The target was the bacterial co-chaperonin GroES: MKYQPLYDRVLVEPIQNDEAHGKILIPDTAKEKPTEGIVVMVGGGYRNDKGDITPLKVKKGDTIVYTKWAGTEIKLESKDYVVIKESDILLVKS

The starting binder was a nanobody, numbered here sequentially along its chain: QLQLVESGGGLVQAGGSMRLSCAASGTIRNYAVGWHRQAPGKQRELVARILLSLIEYDDSVKGRFTISRDNTKNTVYLQMNSLKVEDTAVYYCAARSSSGGMDPDVEPDYWGQGTQVTVSS

A model of the two together, with the target as the first chain:
């Protein structure tokens, strides 16, 4: 991956809803309902006034829960991603 | 219920190559699918895993093994090059839902029966 999020931003690959397996599709009109994604890349971290860098708590490979409206959708090399601040991630799933 | 069937195992000389295939009975797009191996008297260990665009390898196989997937065939492959006697093991295909991410502590939900890979000196 040649794209690097900055600061507290996280690059996320959304997990697709699986209509073919009988699961109920969550309508796009439910913008506040959570969705899931896989963290592909994390930003360099938080910078304090002294220039110290604190790493993000979210790691590459984590499955996260976030709301679709909290991130910015982008297409990179024909694939759909979301860039979101760590503070806007709701949960990390085990 | 997802079923996984491995194929491609067998006997190969050290330095040789082999490709394993894992055919799934259904869509694997949102699954973390990978290969584990178990040598005699040892614990099963992760070899390689793929989830969406993410790929993970054990350090012992980096540069020699390549995992790939074909979503249209619901099949995951493990290309094994520069094989060593230490690679001798039963290789298992395994899958779990994406909700566990790439966390090594989350056990796979589905396992294949395994295929023997034997590397002779």
């Amino acid at each position: 991956m040649k794209y690097q999020p900055l600061y507290d931003r996280v690059l996320v690959e959304p997990i697709q809803n699986d209509e073919a397996h009988g699961k109920i599709l969550i309508p796009d009109t439910a913008k506040e309902k959570p969705t899931e994604g896989i963290v592909v890349m994390v930003g360099g971290g938080y910078r304090n006034d002294k220039g110290d860098i604190t790493p993000l708590k979210v790691k590459k490979g984590d499955t996260i829960v976030y709301t679709k409206w909290a991130g910015t959708e982008i297409k990179l090399e024909s694939k759909d991603y979301v860039v979101i601040k760590e503070s806007d991630i709701l949960l990390v799933k085990s | 219920q997802l079923q996984l069937v491995e194929s491609g195992g067998g006997l190969v000389q050290a330095g040789g190559s082999m490709r394993l295939s894992c055919a799934a009975s259904g869509t694997i797009r949102n699954y973390a699918v990978g290969w584990h191996r178990q040598a005699p008297g040892k614990q099963r260990e992760l070899v390689a895993r793929i989830l969406l665009s993410l790929i993970e390898y054990d350090d012992s196989v980096k540069g020699r093994f390549t995992i790939s997937r074909d979503n249209t065939k619901n099949t995951v492959y493990l290309q094994m090059n520069s094989l060593k006697v230490e690679d001798t093991a039963v290789y298992y295909c395994a899958a779990r839902s994406s909700s566990g991410g790439m966390d090594p502590d989350v056990e796979p939900d589905y396992w294949g029966q395994g295929t023997q890979v034997t590397v002779s000196s």

All the structures and binding outcomes that follow were predicted computationally, not measured.

The first design carried S99N and D103N, both in the binder's CDR3, and it was predicted to bind more tightly than the start. Ser99 had simply rested against the target's Lys93. Asn99 kept that contact, added a hydrogen bond to the lysine, and formed a backbone hydrogen bond with the target's Ser94, although the binder's Leu54 lost touch with target Lys60. Position 103 made no lasting contact either way, so Asn99 seemed the likelier contributor, but the mutations were not tested apart. Both were carried forward.

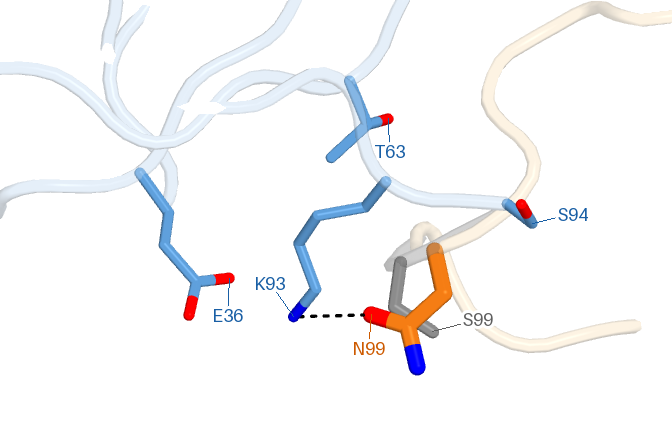
S99N beside target Glu36, Thr63, Lys93 and Ser94, with the old side chain in gray, the new one in orange and target residues in blue. The close-ups each come from a single predicted structure, whose polar contacts are dashed; the text counts only contacts that most of the models share.

Next came S53D in CDR2 with N99P in CDR3, and the modelled interaction got far weaker than in the best design so far. No reliable binding arrangement emerged. Ser53 had hydrogen-bonded to the target's Glu13, where an aspartate would bring like charges together, and proline would give up the amide that had engaged target Lys93. Either could have done the damage.

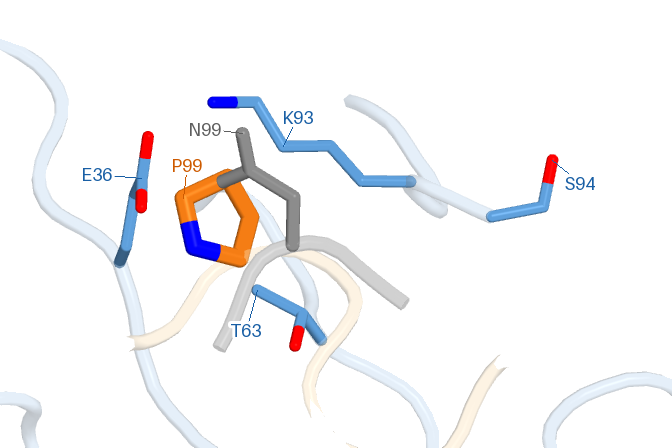
N99P with target Glu36, Thr63, Lys93 and Ser94.

With L52V alone, in CDR2, the design badly underperformed in silico. Leu52 had lain against the target's Glu13 and Ile38, and with valine the nanobody could no longer be placed with confidence. Valine is also hydrophobic, but it is shorter and branches next to the backbone, so reach or shape probably mattered here.

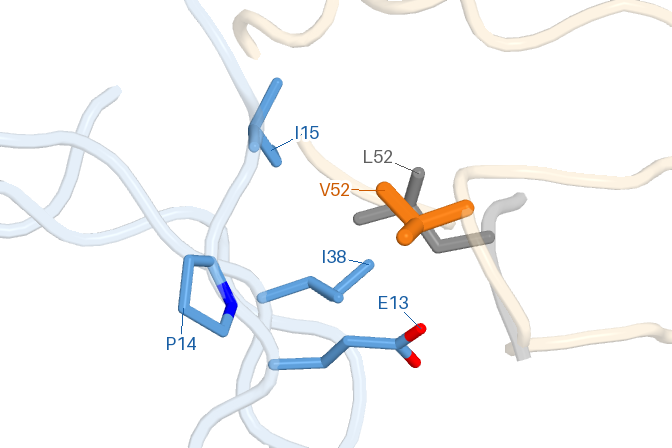
L52V with target Glu13, Pro14, Ile15 and Ile38.

The CDR3 mutation S98R made the modelled interaction weaker. Ser98 had offered only a backbone hydrogen bond to the target's Thr63. Arginine preserved it, leaned on target Ile15 and formed a salt bridge with Glu36. These added contacts did not explain the loss, and serine stayed.

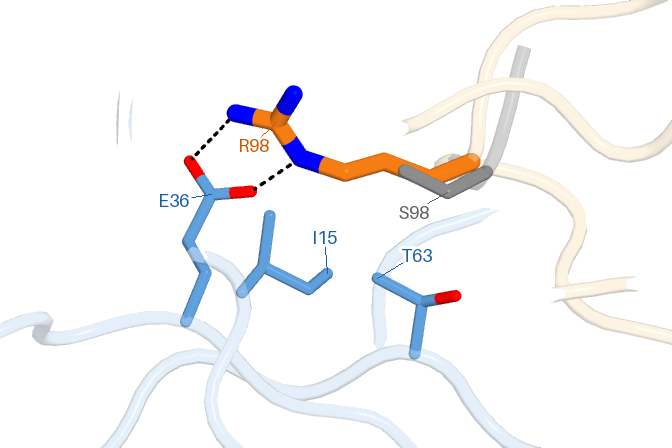
S98R with target Ile15, Glu36 and Thr63.

At the same position, S98Y was predicted to bind much more tightly than the best design so far. Tyrosine retained the backbone bond to target Thr63, settled against Ile15, Glu36 and Thr63, and hydrogen-bonded to Glu36. A broad ring tipped with a hydroxyl plausibly suited this partly greasy, partly charged patch. The gain came even though the binder's Asn30 left target Ile15 and its Asn99 lost the backbone bond to Ser94. Tyr98 was carried forward alongside Asn99 and Asn103.

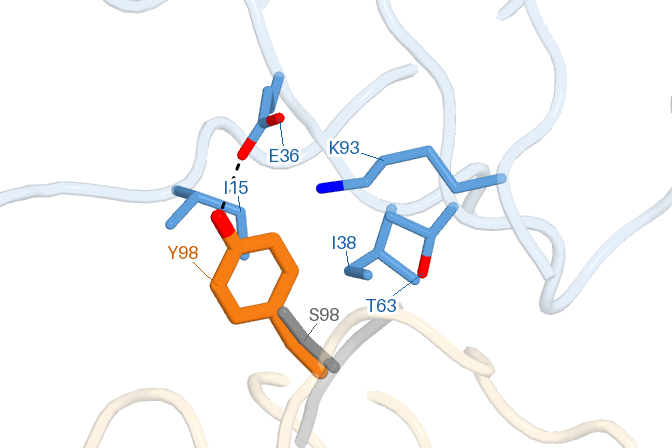
S98Y with target Ile15, Glu36, Ile38, Thr63 and Lys93.

On that background, N30D in CDR1 was paired with L54I in CDR2, and the modelled interface deteriorated sharply. Asn30 had hydrogen-bonded to the backbone of target Gln16, whereas aspartate, whose side chain lacks the amide donor, only grazed Ile15 and Gln16. Leu54 had by now been covering the target's Ile38, Val40 and Lys60, and isoleucine missed Ile38. Each seemingly conservative mutation cost a contact, so the blame could not be assigned to just one.

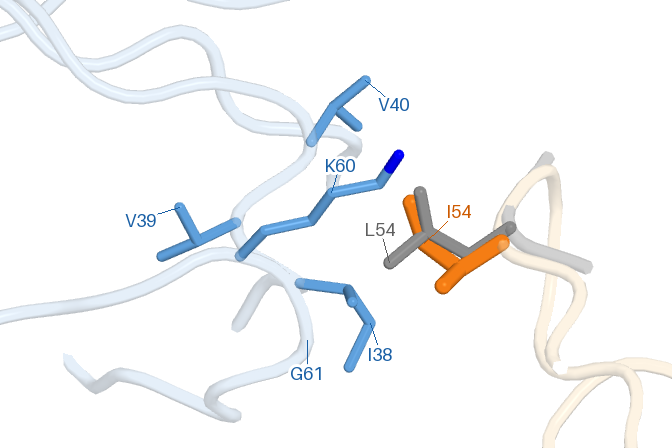
L54I with target Ile38, Val39, Val40, Lys60 and Gly61.

A design combining R29Y in CDR1 with the reversion Y98S was predicted to bind far more weakly. Arg29 had hardly reached the target. Tyr29 hydrogen-bonded to the backbone of target Gln16, but the binder's Asn30 lost its own bond there. Meanwhile, serine at 98 surrendered all the ring's packing and the bond to target Glu36. That fitted the earlier comparison of serine and tyrosine, and left the effect of Tyr29 itself unknown.

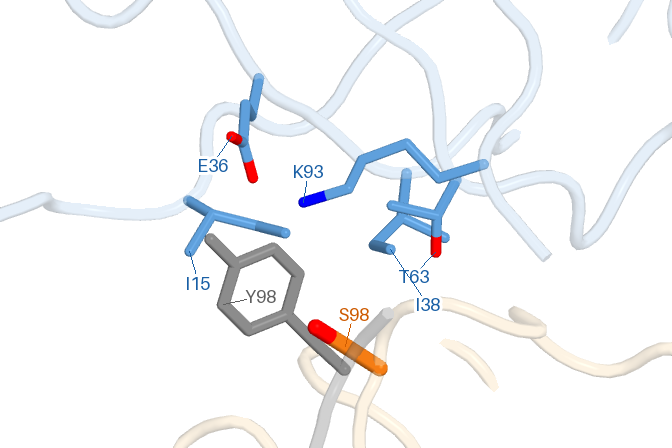
Y98S with target Ile15, Glu36, Ile38, Thr63 and Lys93.

After L54G in CDR2, the modelled interaction became much weaker, with no dependable placement of the binder. Glycine removed the side chain that had spanned the target's Ile38, Val40 and Lys60. The loss of hydrophobic cover was a likely cause, perhaps compounded by a more flexible loop.

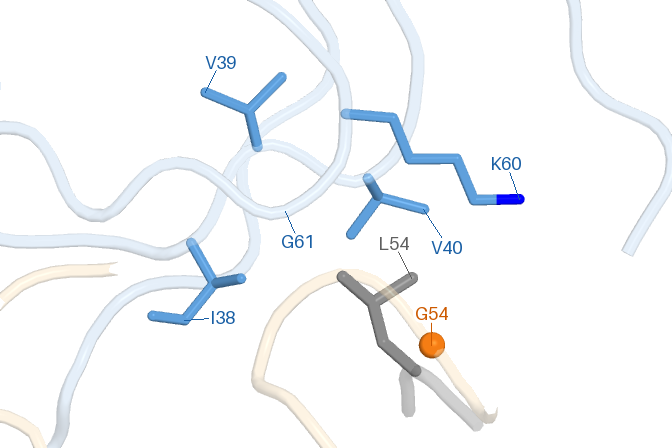
L54G, laid onto the earlier design's pose, with target Ile38, Val39, Val40, Lys60 and Gly61.

Together, S53R and N99Q underperformed in silico by a wide margin. Ser53 had held the target's Glu13 through both backbone and side chain. Arginine might have seemed a natural partner for that glutamate, but it lay against target Tyr81 and hydrogen-bonded there instead. Gln99 still touched target Lys93, without the hydrogen bond asparagine had made. At both positions, a longer side chain appeared to fit the original partner less well.

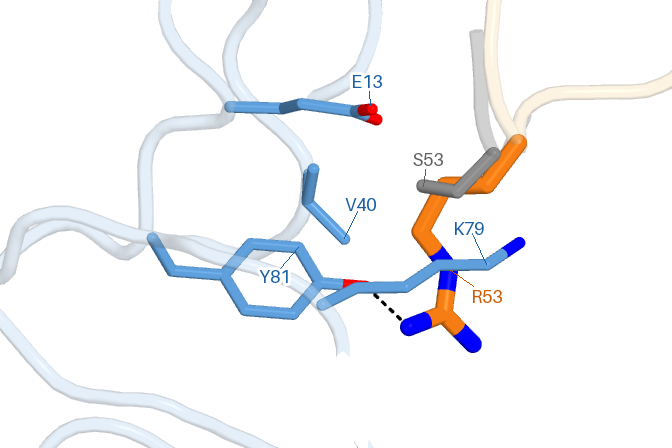
S53R with target Glu13, Val40, Lys79 and Tyr81.

In CDR1, N30M gave a design predicted to bind more weakly. Methionine traded the hydrogen bond to the backbone of target Gln16 for packing against Ile15 and Glu19. Elsewhere, the binder's Leu52 reached target Ile15, and its Tyr98 gained packing and a hydrogen bond with target His21. These additions apparently did not make up for the lost polar contact.

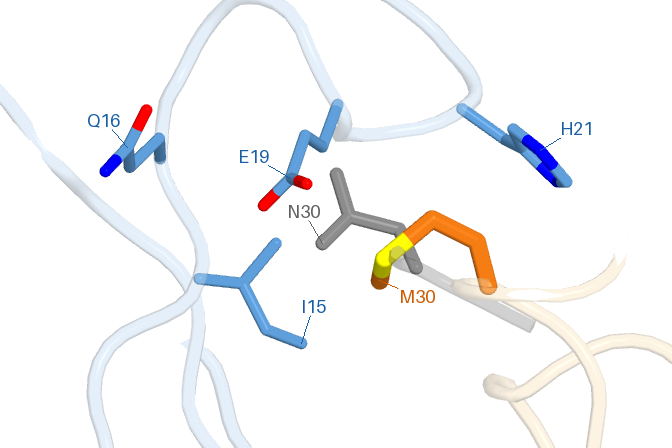
N30M with target Ile15, Gln16, Glu19 and His21.

The neighbouring CDR2 mutations S53G and L54H were then made together, and the modelled interface deteriorated severely. The binder's position was too uncertain for new contacts to be read. Chemically, glycine removed the hydroxyl that had bonded to target Glu13, while histidine put a polar ring where leucine had met the target's hydrophobic Ile38 and Val40. Both were plausible causes.

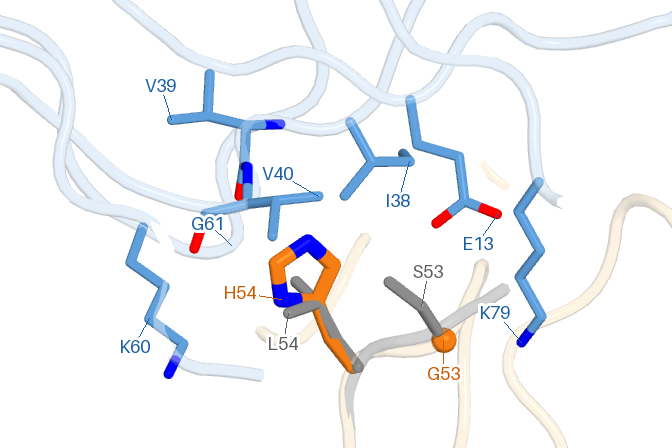
S53G and L54H, laid onto the earlier design's pose, with target residues including Glu13, Ile38, Val40 and Lys60.

In CDR3, M102F with D105G weakened the modelled interaction. Phe102 kept the backbone-to-backbone hydrogen bond with the target's Gly61 but lost the packing that methionine had made there, perhaps because a rigid ring adapts less easily than a flexible chain. Position 105 had no persistent contact before or after, though glycine could have loosened the loop. New contacts from the binder's Arg29 and Asn30 to target Gln16 and Ile15 did not rescue the pair.

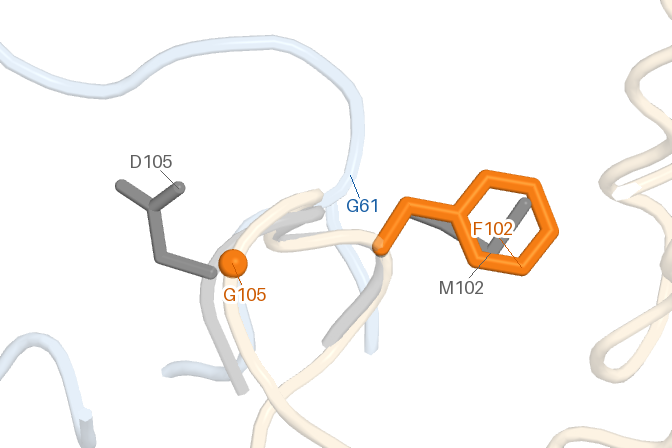
M102F and D105G with target Gly61.

The design with Y98F was predicted to bind much more weakly than the best design so far. This was a clean comparison, because phenylalanine differs from tyrosine only by the hydroxyl. The ring still lay against the target's Ile15, Glu36 and Thr63, the backbone bond to Thr63 survived, and CDR1 even gained some packing. What disappeared was the hydrogen bond to Glu36, which suggested that much of tyrosine's advantage depended on it.

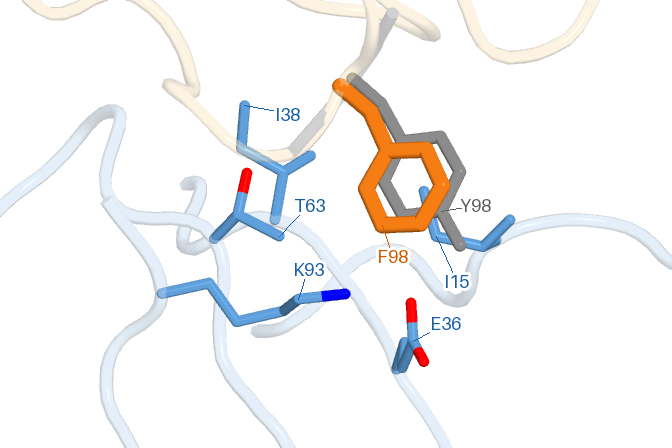
Y98F with target Ile15, Glu36, Ile38, Thr63 and Lys93.

Further along CDR3, G101Y made the modelled interaction far weaker. Gly101 had hydrogen-bonded through its backbone to target Thr63, whereas tyrosine merely brushed Gly61, and the nanobody shifted on the target. The binder's Asn99 came away from Lys93, and its Met102 lost the backbone bond to Gly61. Glycine probably let this stretch of the loop lie close to the surface, so that added bulk displaced its neighbours too.

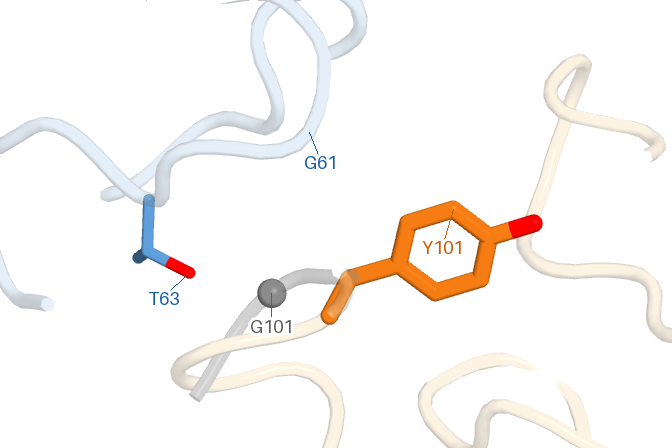
G101Y with target Gly61 and Thr63.

Another CDR3 design, S97R with G101A, heavily underperformed in silico and yielded no trustworthy complex. Ser97 had made no stable contact with the target, while Gly101 had supplied the backbone bond to Thr63. Even a methyl group may have been too much at 101, although the arginine could also have disturbed the loop.

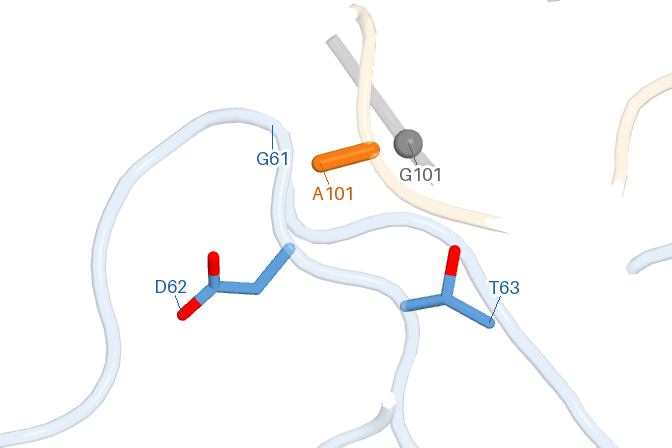
G101A with target Gly61, Asp62 and Thr63.

Back in CDR2, the modelled interface deteriorated with S53N. Asparagine maintained serine's hydrogen bonding to target Glu13, added a bond to Lys79, and packed against both. Next door, however, the binder's Leu54 came off the target's Ile38 and Val40. The larger residue seemed to win its polar contacts at the expense of its neighbour's hydrophobic ones.

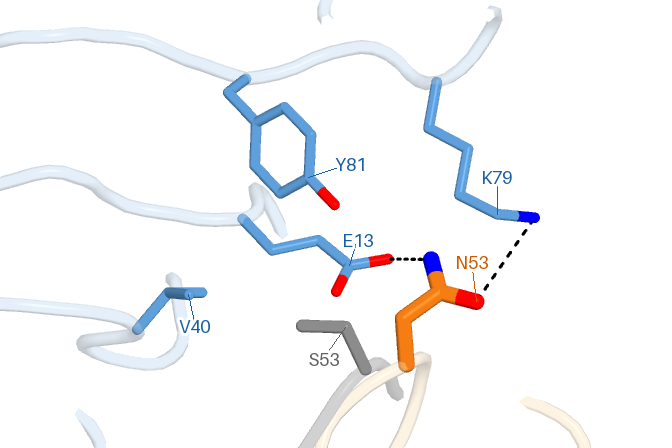
S53N with target Glu13, Val40, Lys79 and Tyr81.

Pairing L52H in CDR2 with G100F in CDR3 led to weaker predicted binding. Histidine preserved leucine's packing against target Glu13 and Ile38 and added a hydrogen bond to Glu13. Phe100 rested on the target's Ser94, where glycine had only skimmed Thr63 and Ser94. The contacts offered no clear reason for the decline.

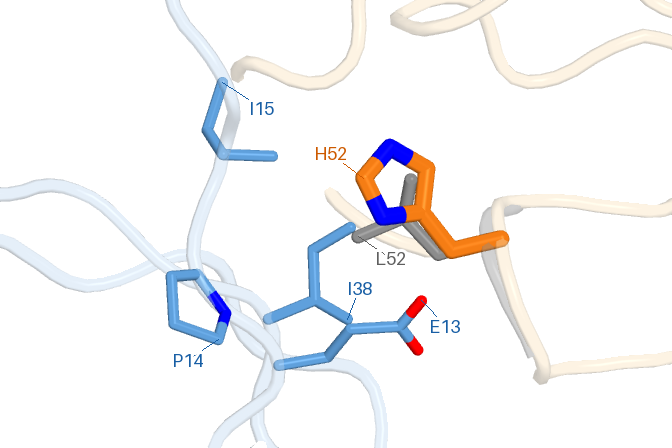
L52H with target Glu13, Pro14, Ile15 and Ile38.

With Y98V, the modelled interaction got much weaker. Valine touched the target's Ile15 and Ile38 and kept the backbone bond to Thr63, but no longer reached Glu36 at all. As with phenylalanine, hydrophobic contact alone appeared to be a poor substitute for a ring bearing a hydroxyl.

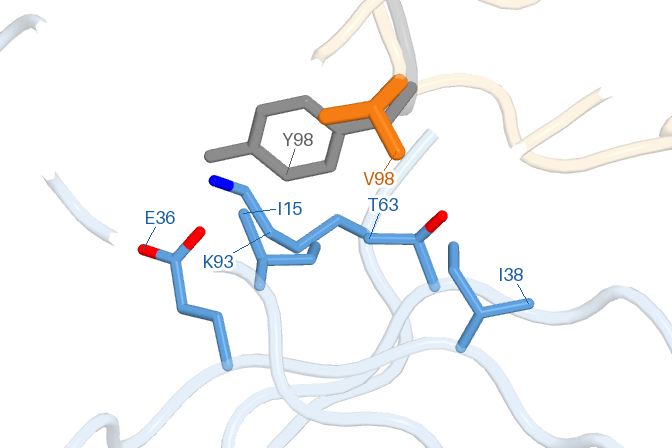
Y98V with target Ile15, Glu36, Ile38, Thr63 and Lys93.

The combination of N30Y in CDR1 and L52M in CDR2 left predicted binding essentially unchanged. Tyr30 retained the hydrogen bond to the backbone of target Gln16, Met52 retained the packing against Glu13 and Ile38, and both also touched target Ile15. Preserving the existing contacts may have been why the pair was tolerated, though opposing effects could have cancelled. It was not carried forward.

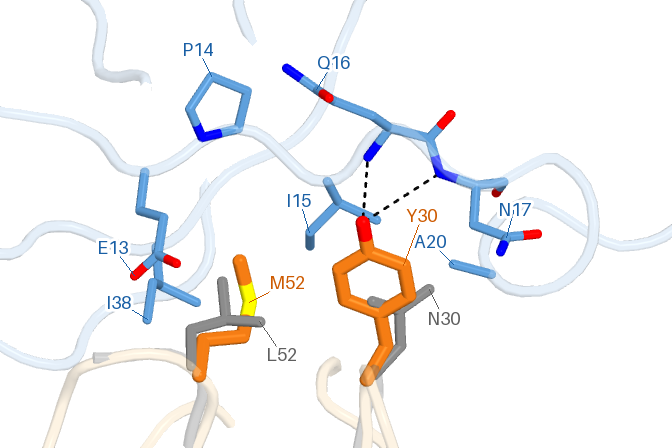
N30Y and L52M with target residues including Glu13, Ile15, Gln16 and Ile38.

The best design overall was therefore the one carrying S98Y, S99N and D103N. It was predicted to bind far more tightly than the starting nanobody, with moderate confidence in the modelled interface.

Its sequence was: QLQLVESGGGLVQAGGSMRLSCAASGTIRNYAVGWHRQAPGKQRELVARILLSLIEYDDSVKGRFTISRDNTKNTVYLQMNSLKVEDTAVYYCAARSYNGGMNPDVEPDYWGQGTQVTVSS

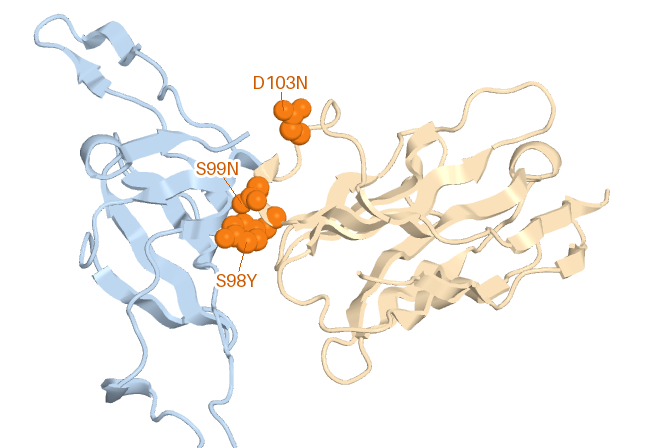
The whole final complex, with the target in pale blue, the binder in pale orange and the side chains changed by S98Y, S99N and D103N as orange spheres.

Taken together, the predictions favored a binder that held GroES mainly through CDR3 and CDR2. In CDR3, the clearest preference was for tyrosine at 98, with its ring against target Ile15, Glu36 and Thr63 and its hydroxyl available to Glu36. Serine, arginine, phenylalanine and valine all fell short of it. The favored loop also had glycine at 101, bonding through its backbone to target Thr63. Asn99 against target Lys93 and Met102 against Gly61 completed it, though the evidence for those came only from paired mutations.

In CDR2, the predictions favored a long hydrophobic side chain at 52, leucine or possibly methionine, which joined the binder's Leu51 on target Ile38. They favored a small hydrogen-bonding serine at 53 for target Glu13, and leucine at 54 across Ile38, Val40 and Lys60. In CDR1, position 30 did best when it kept its hydrogen bond to the backbone of target Gln16.

The changes to avoid, by these predictions, were bulk at 101, shorter side chains at 52 or 54, larger or charged ones at 53, and loss of the hydroxyl-bearing ring at 98. Extra contacts, even a salt bridge, were no guarantee of tighter predicted binding, especially when they displaced contacts already in place.